# Minibinder mutants against a PepSY-like protein

The target was a putative beta-lactamase-inhibitor-like PepSY-like domain-containing protein from Brachyspira.

Target sequence: MTNSLNLFIKITPSQLPENIRRFIASNYSKAKIVYIDKVKDQYEIKLSNGTYINFDKNGAWNYISSDDKLSENILPKTIASKIKNIMKKYNNAYVFEISKRIEFYRIRLTNSLEICIKNNGQLIIA

Starting binder: DREVRRAIRRFLRRYFRDFDLQLLDVFFLQPPVGGRYRALVEVADEQNRISFYIGDFLFRRGRLYLLSMRPA

Modelled complex:
């Protein structure tokens, strides 16, 4: 990073699109917004519980990472169930990063394993 | 490593928006060595055409440097 003189433009939570505010209130009610990074019509939000979430121009999340175990509540039941079953094999690992694509989710575990799961729950062999 | 990877992703979102490209995903191609990171970067233009770039970064003493960015 060669732009050490850049200042972050502060955006207050009230300046967030309503659907993003509702998503955070519904899924992270106990966390506070630490910062908001806006690039044109896309947002990255850091929460006080160590969660980072990127939202696209429509207010839908497409990337989430956490310093700790990610909550499964943000995932469709099919995907969450598949992850739960996979995690039975890896007792000392947890999911810390998820990228949401149109047709699949890319999931990274703390043991460096990366798993791709189609929206219907089918695993994609990388 | 997670913090540096997040910083790289944040940098890449800004870097490619200046070219009207949306960051779709970032794949780190190898474990970092000596603060050096190599990333395969997936982006889309306004017509949703996908292209890939390879970015090399150095993270040293709390600063992130872009060493190179080239089409894959």
């Amino acid at each position: 990073m060669t732009n050490s003189l850049n200042l972050f433009i502060k955006i207050t939570p009230s300046q967030l699109p309503e659907n993003i505010r509702r998503f955070i209130a519904s899924n992270y009610s106990k966390a506070k917004i630490v910062y908001i990074d806006k690039v044109k019509d896309q947002y990255e939000i850091k929460l006080s519980n160590g969660t980072y979430i990127n939202f696209d121009k429509n207010g839908a999340w497409n990337y989430i990472s956490s310093d700790d175990k990610l909550s499964e509540n943000i995932l469709p039941k099919t995907i969450a169930s598949k992850i739960k079953n996979i995690m039975k094999k890896y007792n000392n690992a947890y999911v810390f990063e998820i990228s949401k694509r149109i047709e699949f989710y890319r999931i990274r575990l703390t043991n460096s394993l990366e798993i791709c799961i189609k929206n219907n729950g089918q695993l994609i062999i990388a | 490593d997670r913090e540096v990877r997040r910083a790289i992703r944040r940098f890449l979102r800004r870097y490619f928006r200046d070219f009207d490209l949306q960051l779709l995903d970032v794949f780190f191609l190898q474990p970092p060595v000596g603060g050096r990171y190599r990333a395969l970067v997936e982006v889309a233009d306004e017509q949703n055409r996908i292209s890939f770039y390879i970015g090399d970064f150095l993270f040293r003493r709390g600063r992130l440097y872009l060493l190179s960015m080239r089409p894959a």

All structures and binding changes here were predicted by computation, and none was checked by measurement.

## Binder helix 1 and strand 1

Changing binder arginine 2 to aspartate and arginine 17 to methionine made predicted binding far weaker than for the template, the best design so far and initially the starting binder. Arg2 had hydrogen-bonded to the backbone of target Ser66 and Asp67 and rested on Phe96, while binder Arg17 lay against target Val39 and Lys40. The mutant could not be placed reliably, and neither replacement could be blamed alone.

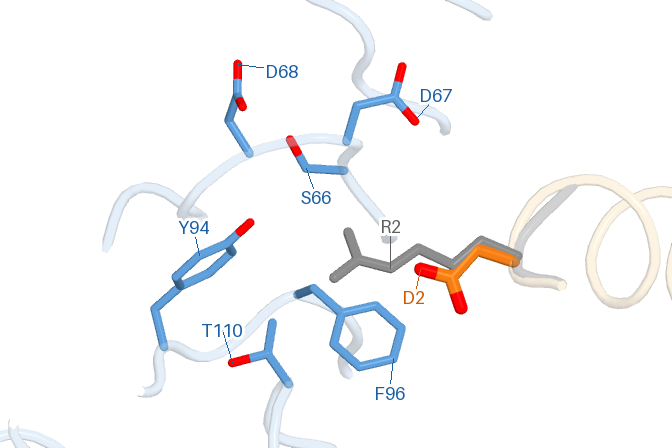
Arginine 2 to aspartate is overlaid on the template's pose, with the old side chain gray, the new one orange and target residues, including Ser66, Asp67 and Phe96, blue. In every panel, a dashed line is a polar contact in that particular model; the text counts only contacts that most of the models share.

Binder aspartate 25 to alanine was computed to be highly unfavorable. Asp25 had formed a salt bridge with target Arg106, and no dependable complex emerged without it, suggesting that this basic patch needed a negative partner.

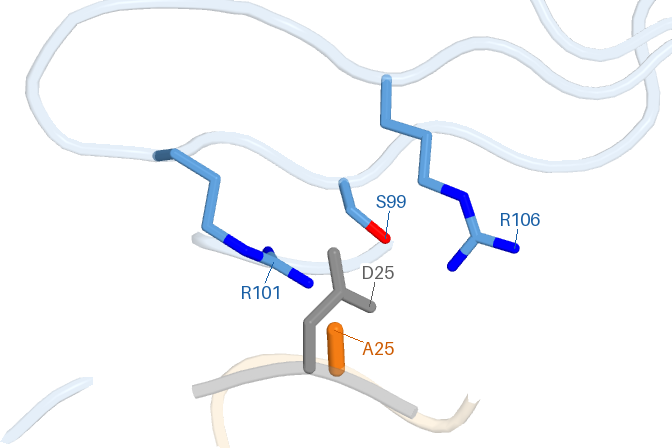
Aspartate 25 to alanine is shown with target Ser99, Arg101 and Arg106.

With binder glutamine 22 to leucine, the modelled interaction got much stronger. Gln22 had only grazed target Gln42 and Asn62, whereas leucine settled against Gln42. Elsewhere, binder Arg5 gained a salt bridge with target Glu97 and contact with Arg108, and binder Arg2 gained a hydrogen bond to target Tyr94, although binder Arg6 lost one to target Ser65. The benefit may therefore have been partly indirect. This mutant became the template.

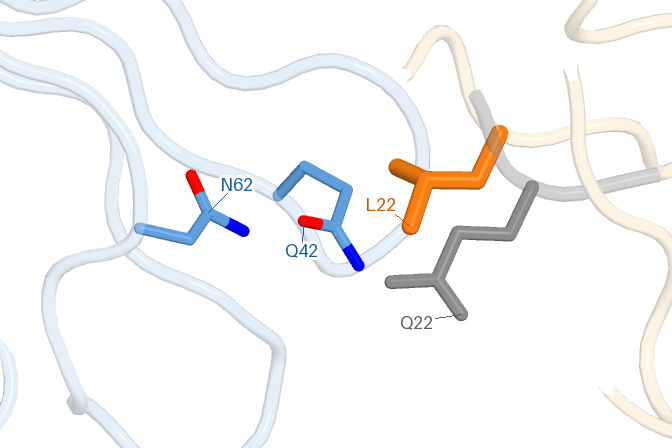
Glutamine 22 to leucine is shown with target Gln42 and Asn62.

Binder arginine 5 to glutamate was predicted to weaken binding. The charge reversal swapped its salt-bridge partner from target Glu97 to Arg108 and left it near the negative Glu97. The binder shifted, and its Asp25 lost a salt bridge with target Arg108, so the two binder acids may have competed for that arginine.

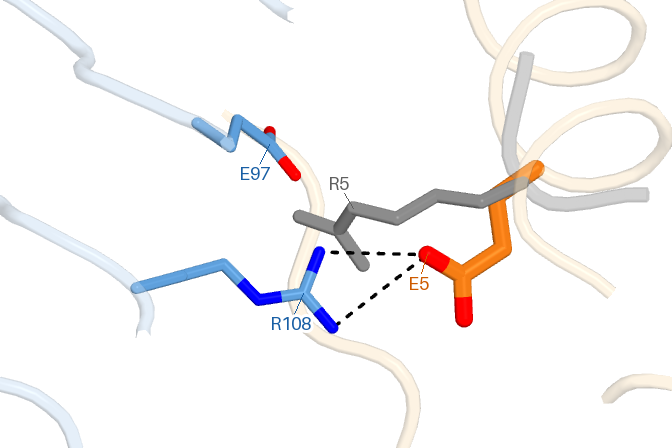
Arginine 5 to glutamate is shown with target Glu97 and Arg108.

A mutant combining binder arginine 17 to methionine, aspartate 20 to threonine and glutamate 42 to leucine was far inferior by the score. It removed the salt bridges from binder Asp20 to target Lys40 and from binder Glu42 to target Arg101 and Arg106. Losing these charges plausibly mattered, but there was no trustworthy structure to confirm it.

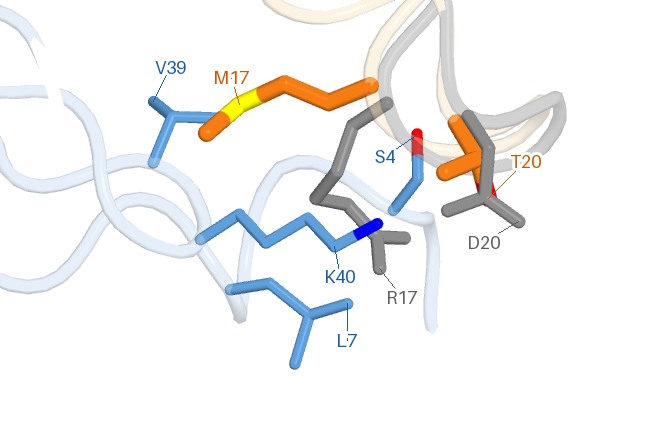
Arginine 17 to methionine and aspartate 20 to threonine are overlaid on the template's pose near target Leu7, Val39 and Lys40.

Predicted binding was stronger after changing binder arginine 6 to glutamine and arginine 14 to histidine. Gln6 gave up a salt bridge with target Asp67 but stayed against Tyr52 and hydrogen-bonded to Tyr63 and Ser65. Binder Arg14 had only brushed target Phe8 and Val39, whereas His14 nestled against target Asp37 and Val39 and hydrogen-bonded to Asp37. Shorter polar side chains seemed to fit well, though their contributions were not separated. Both entered the template.

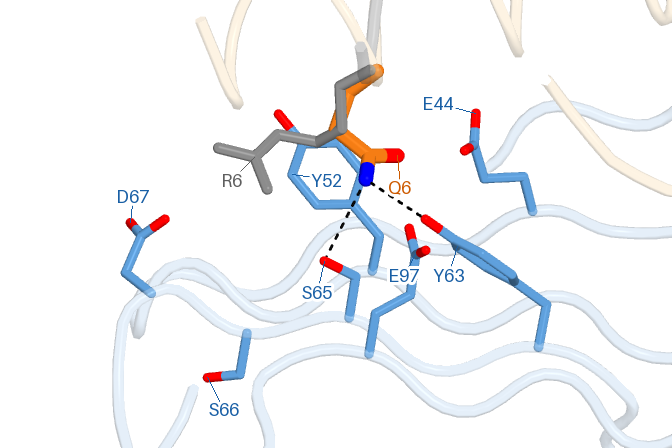
Arginine 6 to glutamine is shown with target Tyr52, Tyr63, Ser65 and Asp67.

Together, binder arginine 5 to aspartate, arginine 17 to isoleucine and glutamate 42 to leucine made the modelled interaction much weaker. The binder's placement was uncertain. Possible causes included an acid facing target Glu97 and the loss of the charge that paired with target Arg101 and Arg106.

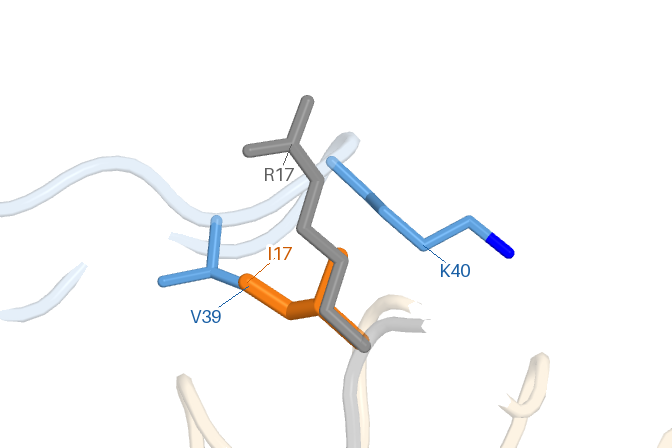
Arginine 17 to isoleucine is overlaid on the template's pose near target Val39 and Lys40.

Binder arginine 9 to alanine with leucine 24 to valine was predicted to weaken binding greatly. Arg9 had hydrogen-bonded to target Asn54 and leaned on Tyr63, while binder Leu24 lay along target Arg101. The shorter side chains may have fallen out of reach, but no reliable complex was available to show this.

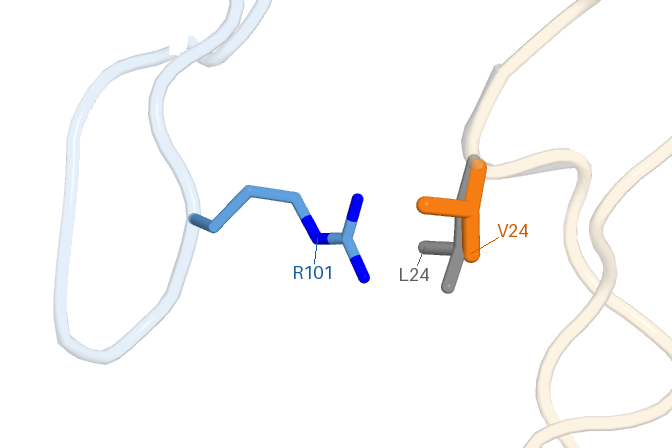
Leucine 24 to valine is overlaid on the template's pose near target Arg101.

Changing binder glutamine 6 to isoleucine, arginine 10 to phenylalanine and aspartate 25 to asparagine was computed to be very unfavorable, and left the binding geometry unresolved. Isoleucine could not supply glutamine's hydrogen bonds, and phenylalanine could not form arginine's salt bridge with target Asp37. Asparagine kept aspartate's shape but lacked the charge that paired with target Arg106 and Arg108.

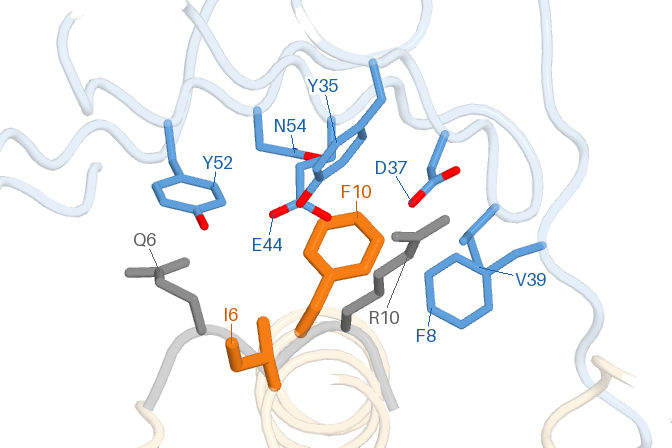
Arginine 10 to phenylalanine and glutamine 6 to isoleucine are shown with target Tyr35, Asp37, Glu44 and Tyr52.

## The periphery and the helix face

Binder arginine 63 to glutamine left predicted binding about the same, and the template was retained. Neither side chain at this strand 4 position made lasting contact with the target, which probably explained the indifference.

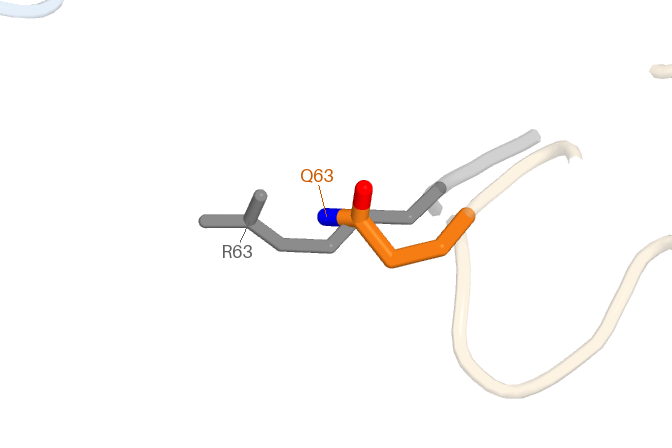
Arginine 63 to glutamine is shown with no target residue near enough to draw.

The mutant carrying binder glutamine 6 to leucine, arginine 10 to tyrosine and phenylalanine 27 to glutamine was inferior by the score. Leu6 still met target Tyr52 but lacked the hydrogen bonds to Tyr63 and Ser65. Binder Tyr10 touched target Leu5 and Asp37 without a salt bridge, and binder Gln27 lost phenylalanine's contact with target Arg106. New polar contacts from binder Arg2 and Arg9 apparently did not compensate.

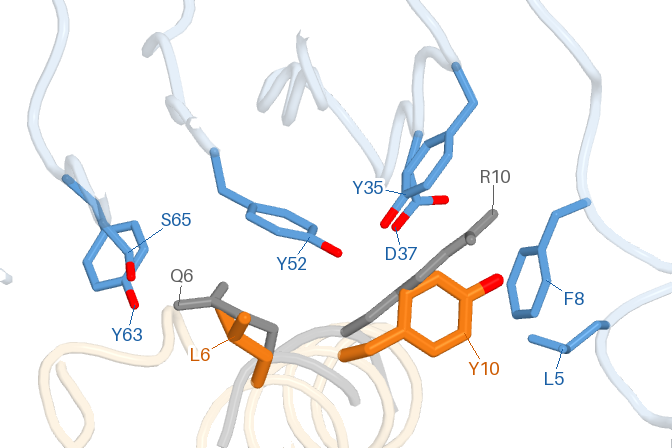
Arginine 10 to tyrosine and glutamine 6 to leucine are shown with target Leu5, Asp37, Tyr52, Tyr63 and Ser65.

Predicted binding was far weaker with binder arginine 2 to glutamate and arginine 9 to asparagine. No convincing arrangement emerged. Glutamate could not donate arginine's hydrogen bond to the backbone of target Ser66, and asparagine may have been too short to cover target Tyr63.

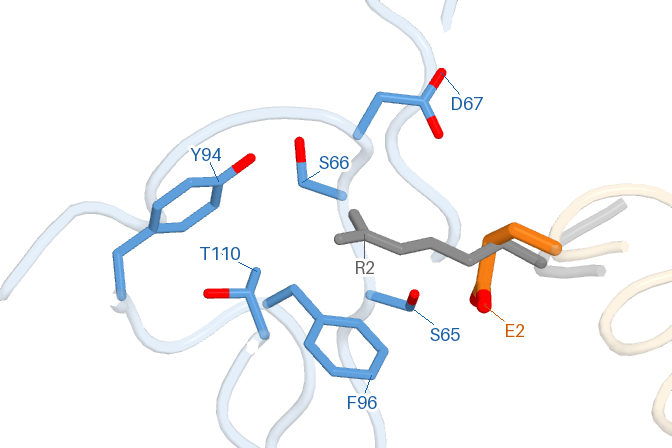
Arginine 2 to glutamate is overlaid on the template's pose near target Ser66, Asp67 and Phe96.

Binder arginine 5 to aspartate plus aspartate 25 to glutamate was computed to be strongly unfavorable. Both positions had faced target Glu97 and Arg108. Although the mutant's structure was uncertain, Asp5 may have repelled target Glu97, and the longer Glu25 may have misplaced its charge.

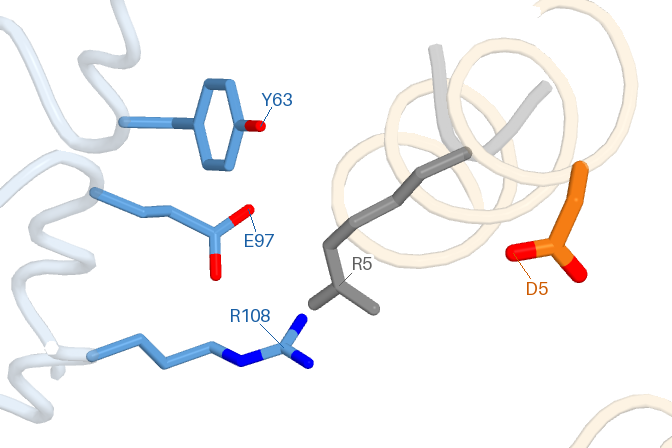
Arginine 5 to aspartate is shown with target Tyr63, Glu97 and Arg108.

The modelled interaction got far weaker with binder arginine 13 to lysine, leucine 22 to glutamate and asparagine 48 to aspartate. Arg13 had bridged target Asp37 and Glu44, which lysine's smaller charged tip might do less well. The other replacements put acids near target Gln42 and Ile102. Without a credible complex, the cause stayed open.

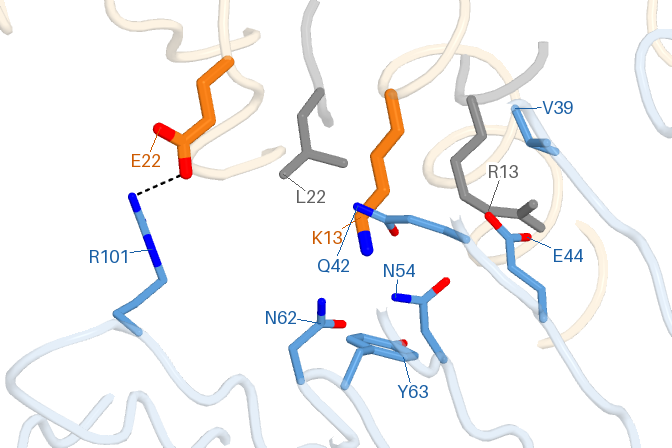
Arginine 13 to lysine and leucine 22 to glutamate are shown with target Gln42, Glu44 and Asn62.

On its own, binder asparagine 48 to tryptophan was far inferior by the score. Asn48, on strand 3, had only skimmed target Ile102, and tryptophan found no consistent partner. Binder His14 also lost its close fit against target Asp37, but these small changes did not explain so large a drop.

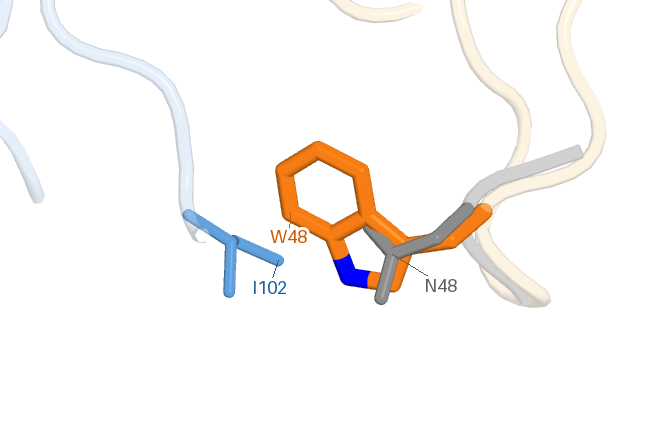
Asparagine 48 to tryptophan is shown with target Ile102.

## Around target Asp37 and Lys40

Binder arginine 10 to serine was predicted to weaken binding sharply. Arg10 had lain across target Tyr35 and Asp37, forming a salt bridge with the latter. Serine hydrogen-bonded to target Asp37 and Glu44, but the binder moved. Its Arg2 lost target Ser66 and Phe96, and its Arg5 lost the bridge to target Glu97, suggesting that the long arginine had helped position the whole helix.

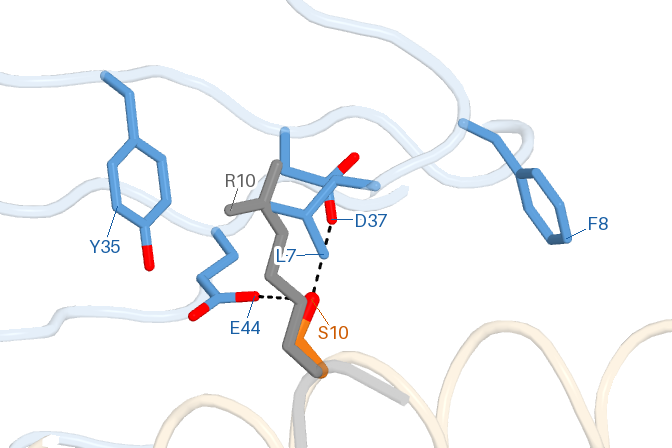
Arginine 10 to serine is shown with target Tyr35, Asp37 and Glu44.

Combining binder arginine 17 to alanine, leucine 22 to glutamine and phenylalanine 27 to lysine was computed to be favorable. Ala17 traded side-chain contact with target Val39 and Lys40 for a backbone hydrogen bond to Lys40, and binder Asn48 came to rest against target Ile102. The restored binder Gln22 only grazed target Gln42 and Asn62, and binder Lys27 left target Arg106 and scarcely reached Arg108 and Glu114. These contacts did not clearly explain the gain or single out one replacement. All three were kept.

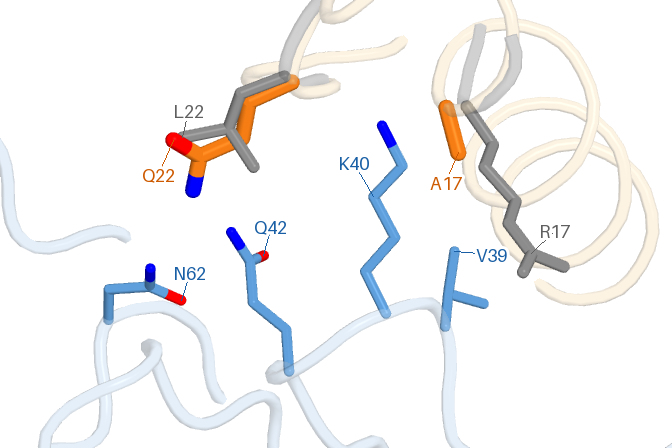
Arginine 17 to alanine and leucine 22 to glutamine are shown with target Val39, Lys40, Gln42 and Asn62.

## The whole interface

That mutant was the best overall, with a confidently modelled interface and far stronger predicted binding than the starting binder. It differed from the start by carrying Gln6, His14, Ala17 and Lys27.

Final binder: DREVRQAIRRFLRHYFADFDLQLLDVKFLQPPVGGRYRALVEVADEQNRISFYIGDFLFRRGRLYLLSMRPA

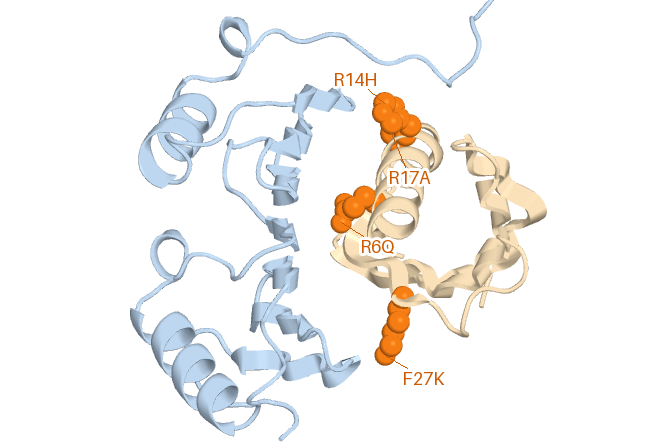
The final complex is shown with the target pale blue, the binder pale orange and side chains that differ from the start as orange spheres.

The predictions favored a binder with two oppositely charged regions. On helix 1, they favored long, positive side chains: Arg10 and Arg13 at the target's Asp37 and Glu44 patch, Arg5 at target Glu97, and Arg2 and Arg9 against target Phe96 and Tyr63, respectively. Beside these, the shorter hydrogen-bonding Gln6 and His14 were preferred as a pair.

Outside the helix, the predictions favored acids: binder Asp25 facing target Arg106 and Arg108, binder Glu42 facing target Arg101 and Arg106, and binder Asp20 facing target Lys40. Leucine at binder position 22 helped in one setting but was not essential, and position 17 did not need a large side chain.

Single replacements gave the clearest support for binder Arg5, Arg10 and Asp25. The predictions argued against neutralizing or reversing the paired charges, trading polar helix contacts for hydrophobic ones, or placing a bulky tryptophan at binder position 48.